Mutations in a minibinder against acylphosphatase

The target was an acylphosphatase from Lactobacillaceae, or possibly one domain of it, and the binder was a 70-residue minibinder. All structures and binding effects described here were computed, not measured.

Target sequence: MRTVALTVFGRVQGVGFRYATKIAADQCDVNGIVRNLLNGAVYIEASGASAKIAKFIGKIKQSPTPYGKVTRIDLVDLQPKHYTDFRITN

Starting binder sequence: NSPKFSEEEIKMIIKDAEEMLKEAENMSKEEIELMLQILREPIEHLKEQGNKYYKKMEKIYKEVEKILAQ

Modelled complex:
Amino acid sequence: MRTVALTVFGRVQGVGFRYATKIAADQCDVNGIVRNLLNGAVYIEASGASAKIAKFIGKIKQSPTPYGKVTRIDLVDLQPKHYTDFRITN
Amino acid sequence: NSPKFSEEEIKMIIKDAEEMLKEAENMSKEEIELMLQILREPIEHLKEQGNKYYKKMEKIYKEVEKILAQ
Repeated sequence: MRTVALTVFGRVQGVGFRYATKIAADQCDVNGIVRNLLNGAVYIEASGASAKIAKFIGKIKQSPTPYGKVTRIDLVDLQPKHYTDFRITN
Repeated sequence: NSPKFSEEEIKMIIKDAEEMLKEAENMSKEEIELMLQILREPIEHLKEQGNKYYKKMEKIYKEVEKILAQ
């Protein structure tokens, strides 16, 4: 069980990124949250098996929406958190 | 097997669609075509769930389509 926080920079707000992140999370069988930050970034927490987390990170790096563009991701490993679903929180 | 969305999540998805429409007037034809692809999947998911907001999403989709047709 691995829990990560991603802060995703680029053209990521107002382009369907949060919707596509939730779809990608469900496809990878990871749970957590995604939300917009005031600085224009998208913040993600994802929890699941390490291999599923790695697959999920790969999808985010490639931008899960065609019009979105990811220019930088800040990744932090967190203490394990239990999430029962993946939700858009803001 | 489609993910379910709460009403709050749907409002956020609609807000993103409105931002896409606002930006579409300044985009290339190729970029507008990508925006239409982005919009179709949420509309289909909302329809499958019987969510009344799919009609608002369809209206936005048609507005973006009009810009592409110019």

The target site comprised a helix carrying R18, Y19, K22, I23 and D26, loops at G14–G16 and T65–Y67, and the terminal segment F86–N90. In the starting model, the binder's N-terminal loop lay against the target helix. Its first helix ran from target K22 and I88 toward G14, and its second covered target Y19, P66 and Y67.

1. Basically, I to V at binder position 38 pushed predicted binding sharply upward. Both residues rested against target P66 and Y67 from the second helix. With valine, binder D16 also gained packing against target G16 and a hydrogen bond to its backbone, suggesting that the smaller side chain let the binder settle closer. This variant became the current lead.

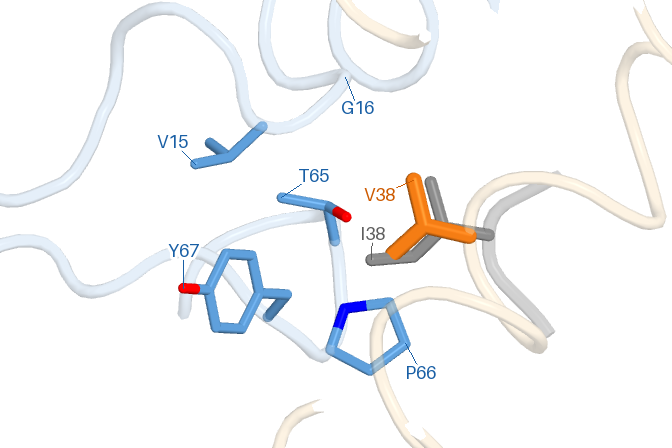
I to V at position 38, with the old side chain in gray, the new in orange, and target V15, G16, T65, P66 and Y67 in blue. Dashes in these pictures mark polar contacts in a single prediction; the description keeps to bonds found in a majority of the models.

2. For the variant with E to P at position 19, predicted affinity declined steeply. The glutamate had touched target G14 from the first helix, whereas the proline variant could not be placed reliably on the target. Proline lacks the backbone NH needed for helical hydrogen bonding and probably distorted this stretch. E19 was retained.

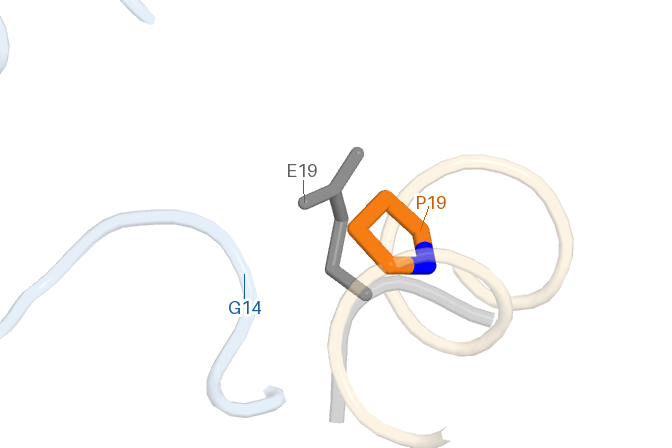
E to P at position 19, laid onto the earlier pose beside target G14.

3. Consider P to V at position 3. Relative to the current lead, modelled affinity was raised. This loop residue lay against target K22, I23 and D26 both before and after, so the contacts alone did not explain the gain. A compact, branched side chain may have fitted the nonpolar surface around I23 better. V3 was carried forward.

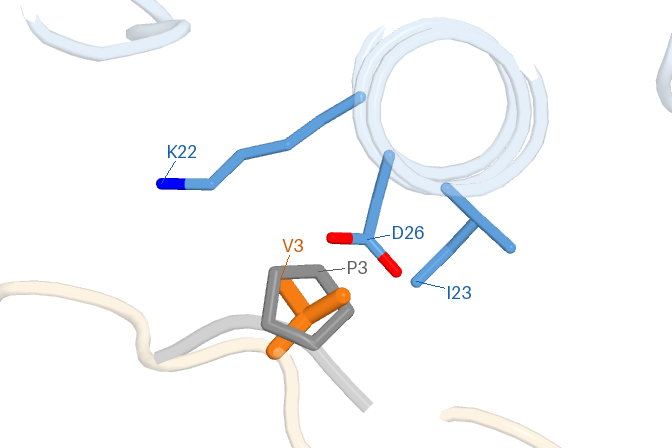
P to V at position 3, with target K22, I23 and D26.

4. Against the target, E to Q at position 19 made for an essentially unchanged binder in the prediction. Glutamine met target G14 as glutamate had. The two have similar shapes and both suit a helix, so the negative charge appeared dispensable here. The current lead kept E19.

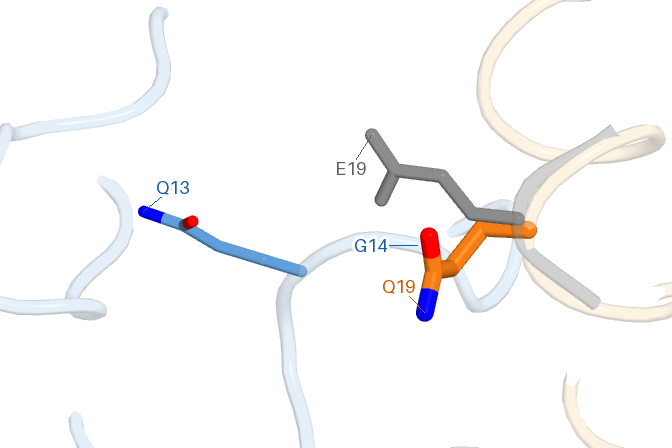
E to Q at position 19, with target Q13 and G14.

5. E to R at position 9 pushed predicted binding far downward. In the first helix, E9 had nestled against target K22 and I88, forming a salt bridge with the lysine and a hydrogen bond to the I88 backbone. The arginine variant had no dependable binding geometry, plausibly because a longer, positive side chain now faced K22. The mutation was dropped.

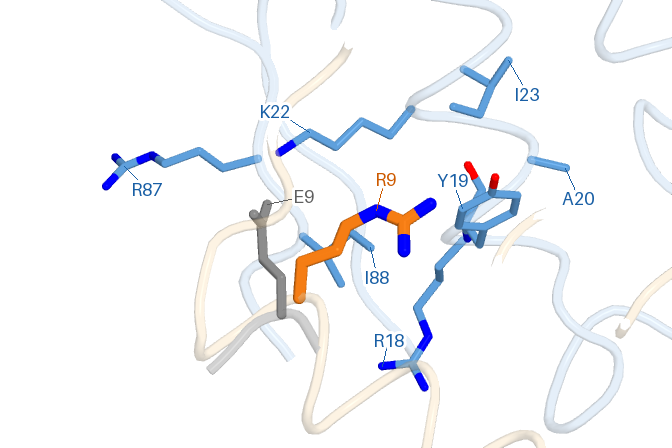
E to R at position 9, laid onto the earlier pose near target R18, Y19, K22, R87 and I88.

6. For the variant with I to T at position 13 and E to Y at position 31, computed affinity fell heavily. I13 in the first helix had leaned on target Y19, while E31 in the second had only grazed target R11 and Y67. No convincing complex emerged. Threonine may have weakened a hydrophobic contact, or tyrosine may have crowded the edge, but their effects could not be separated. Neither was kept.

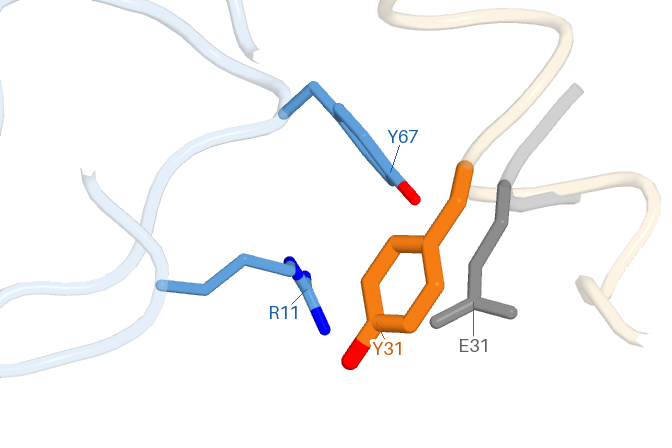
E to Y at position 31, laid onto the earlier pose beside target R11 and Y67.

7. Consider V to Y at position 3. Compared with the current lead, predicted affinity was greatly lowered. Valine had contacted target K22, I23 and D26, but tyrosine met only I23. Since proline had also reached across this patch, the aromatic ring was probably too large to sit as those compact residues did. V3 stayed.

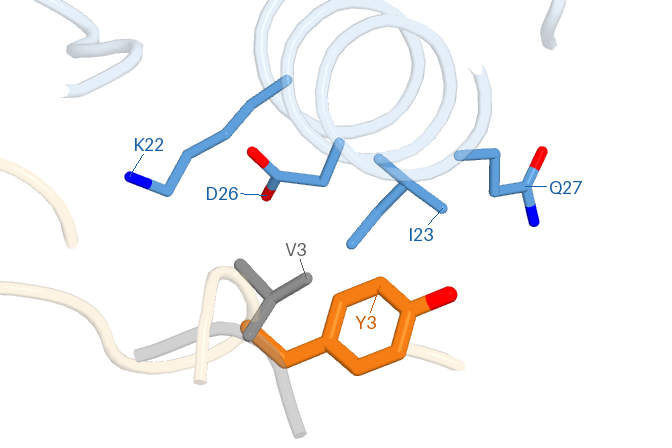
V to Y at position 3, with target K22, I23, D26 and Q27.

8. Against the target, P to H at position 42 with H to F at position 45 made for a much worse predicted binder. Both new second-helix residues touched target Y19, but phenylalanine could not make the hydrogen bond that H45 had. Binder E41 also lost contact with Y19, and binder D16 lost its hydrogen bond to target G16. New contacts from binder F5 to target I88 and binder M27 to target Y67 apparently did not compensate. Neither mutation could be blamed alone, and both were dropped.

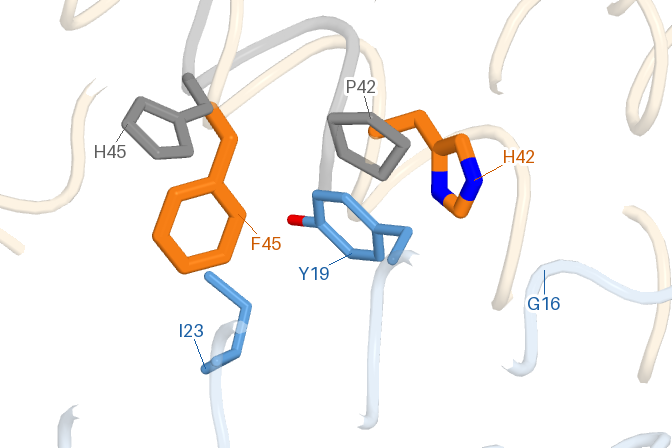
P to H at position 42 and H to F at position 45, with target G16, Y19 and I23.

9. Basically, E to I at position 9 drove expected binding sharply downward. The model gave no trustworthy placement for this variant. Isoleucine could supply neither the salt bridge to target K22 nor the hydrogen bond to the target I88 backbone. Together with the arginine result, this suggested that losing glutamate's polar interactions was costly even without charge reversal. E9 remained.

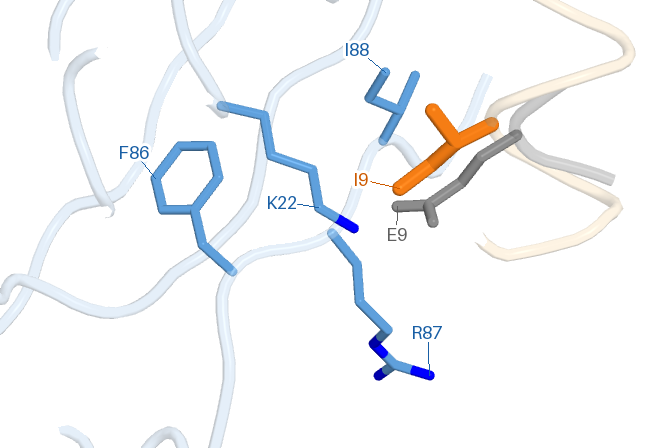
E to I at position 9, laid onto the earlier pose near target K22, F86, R87 and I88.

10. For the variant with M to F at position 12 and K to E at position 15, predicted affinity improved. Phenylalanine preserved methionine's contacts with target I88, T89 and N90 and also reached R18. One turn along the first helix, K15 had lacked a steady partner, whereas E15 formed a salt bridge with that same arginine. An aromatic face and a carboxylate both suit arginine, so either mutation or both may have helped. Both entered the current lead.

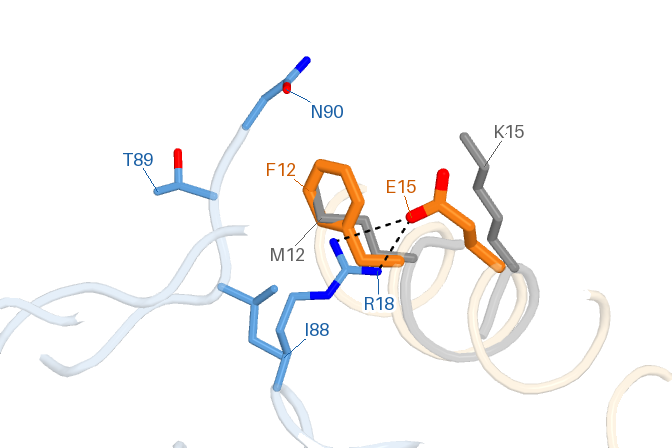
M to F at position 12 and K to E at position 15, with target R18, I88, T89 and N90.

11. Consider L to V at position 34 with P to T at position 42, both in the second helix. Relative to the current lead, computed affinity was lowered. V34 kept leucine's contact with target Y67 and added P66, T42 still met target Y19, and binder F5 gained target I88. However, binder Q37, V38 and E41 lost contact with target P66, Y67 and Y19, respectively. The helix may have shifted in response to either mutation, and the pair was discarded.

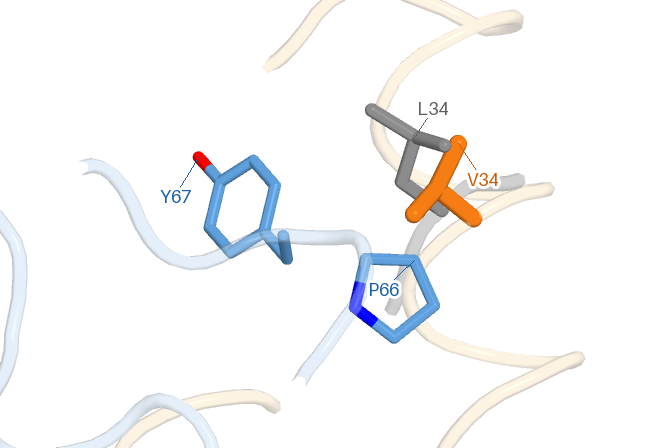
L to V at position 34, with target P66 and Y67.

12. Against the target, P to A at position 42 made for a worse binder in the model. Alanine still touched target Y19, and binder E41 gained a backbone hydrogen bond with that residue. Binder F5 and L34 picked up target I23 and P66, respectively, but binder V38 lost target Y67. Proline may have shaped the second helix in a way that mattered more than the added contacts. P42 was retained.

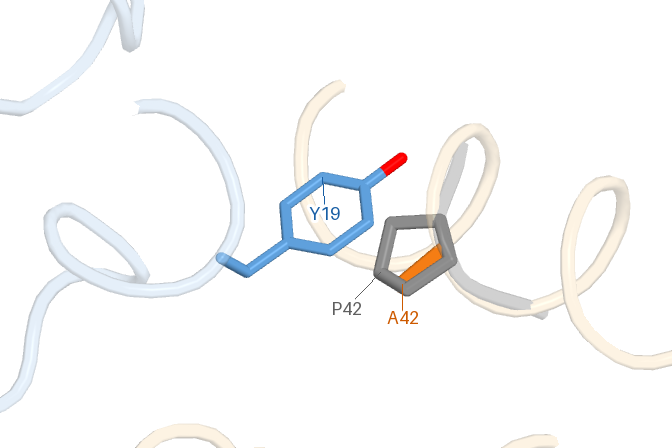
P to A at position 42, with target Y19.

13. E to Q at position 15 moved predicted binding essentially nowhere. The salt bridge to target R18 became a hydrogen bond, suggesting that a neutral polar partner served this arginine about as well as a charged one. The current lead kept E15.

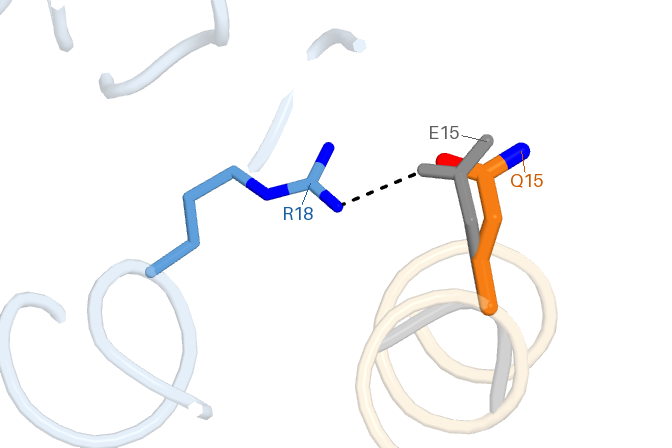
E to Q at position 15, with target R18.

14. For the variant with E to L at position 25 and P to A at position 42, modelled affinity declined. Position 25, in the first helix, had no lasting target contact with either side chain. A42 stayed against target Y19, and binder H45 gained packing with target Y19 and I23, but binder Q37 lost target P66 and binder V38 again lost target Y67. The outcome resembled that of A42 alone, making that mutation the likelier cause. Neither was kept.

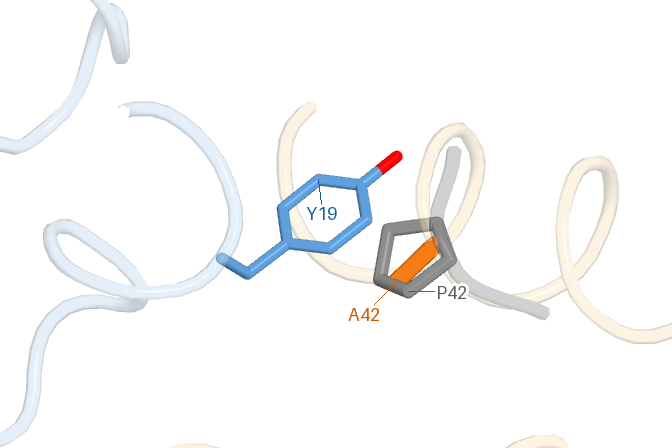
P to A at position 42 in the paired variant, with target Y19.

15. Consider N to S at position 1 with M to A at position 27, both in loops. Compared with the current lead, predicted affinity was raised. N1 had brushed target I23 and D26, and S1 brushed only D26. A27 gave up methionine's faint contact with target Y67. These marginal contacts did not explain the gain, although binder E41 acquired a hydrogen bond to target Y19, perhaps through a small repositioning. Both mutations were carried forward, with their separate contributions unknown.

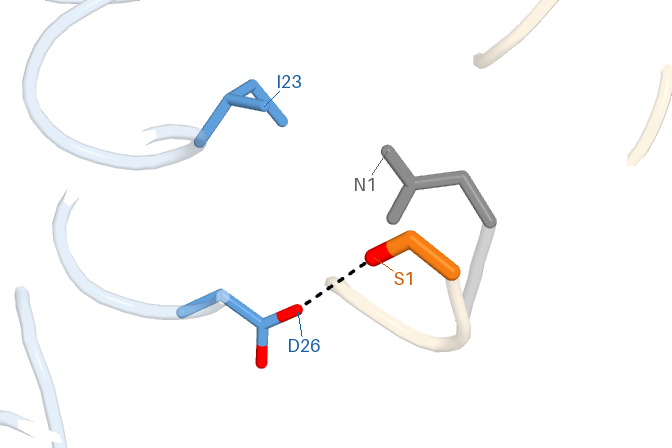
N to S at position 1, with target I23 and D26.

16. Against the target, N to K at position 26 made for a binder of about the same predicted strength. Neither residue engaged the target steadily from the end of the first helix. Binder E41 lost its hydrogen bond to target Y19 without evident cost, which cast doubt on that bond as the source of the preceding gain. N26 stayed.

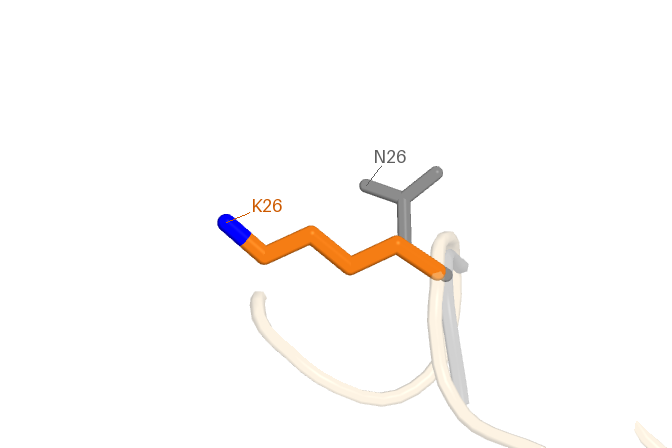
N to K at position 26, with no target residue close enough to be drawn.

The best design overall was variant 15, which carried S1, V3, F12, E15, A27 and V38. It was predicted to bind far better than the starting design, and its interface was modelled with confidence.

Final binder sequence: SSVKFSEEEIKFIIEDAEEMLKEAENASKEEIELMLQVLREPIEHLKEQGNKYYKKMEKIYKEVEKILAQ

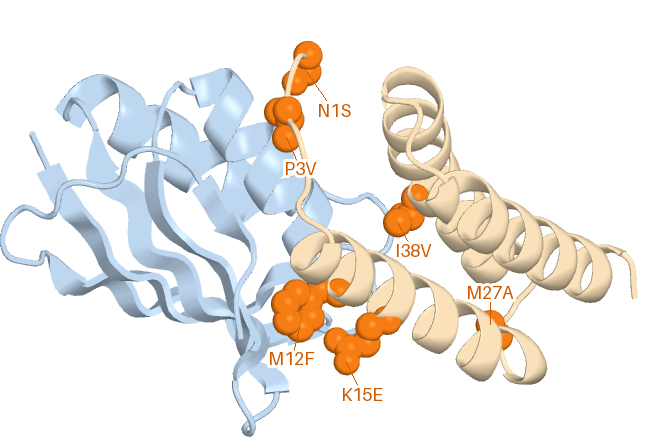
The final complex, with the target in pale blue, the binder in pale orange and side chains that differ from the start as orange spheres.

Along the binder's first helix, the predictions favored glutamate at position 9 against target K22 and the I88 backbone, while D16 linked target R18 and G16. They also favored F12 and E15 together around target R18, although glutamine served about as well at position 15. Compact hydrophobic residues suited position 3, beside target I23, and especially position 38, against target P66 and Y67, with valine the best tried at each. Target Y19 was best left surrounded by nonpolar F5, I13 and P42 and hydrogen-bonding H45 of the binder, though only P42 was varied alone. The predictions disfavored arginine or isoleucine at binder position 9, proline at 19, tyrosine at 3, and every variant that replaced P42.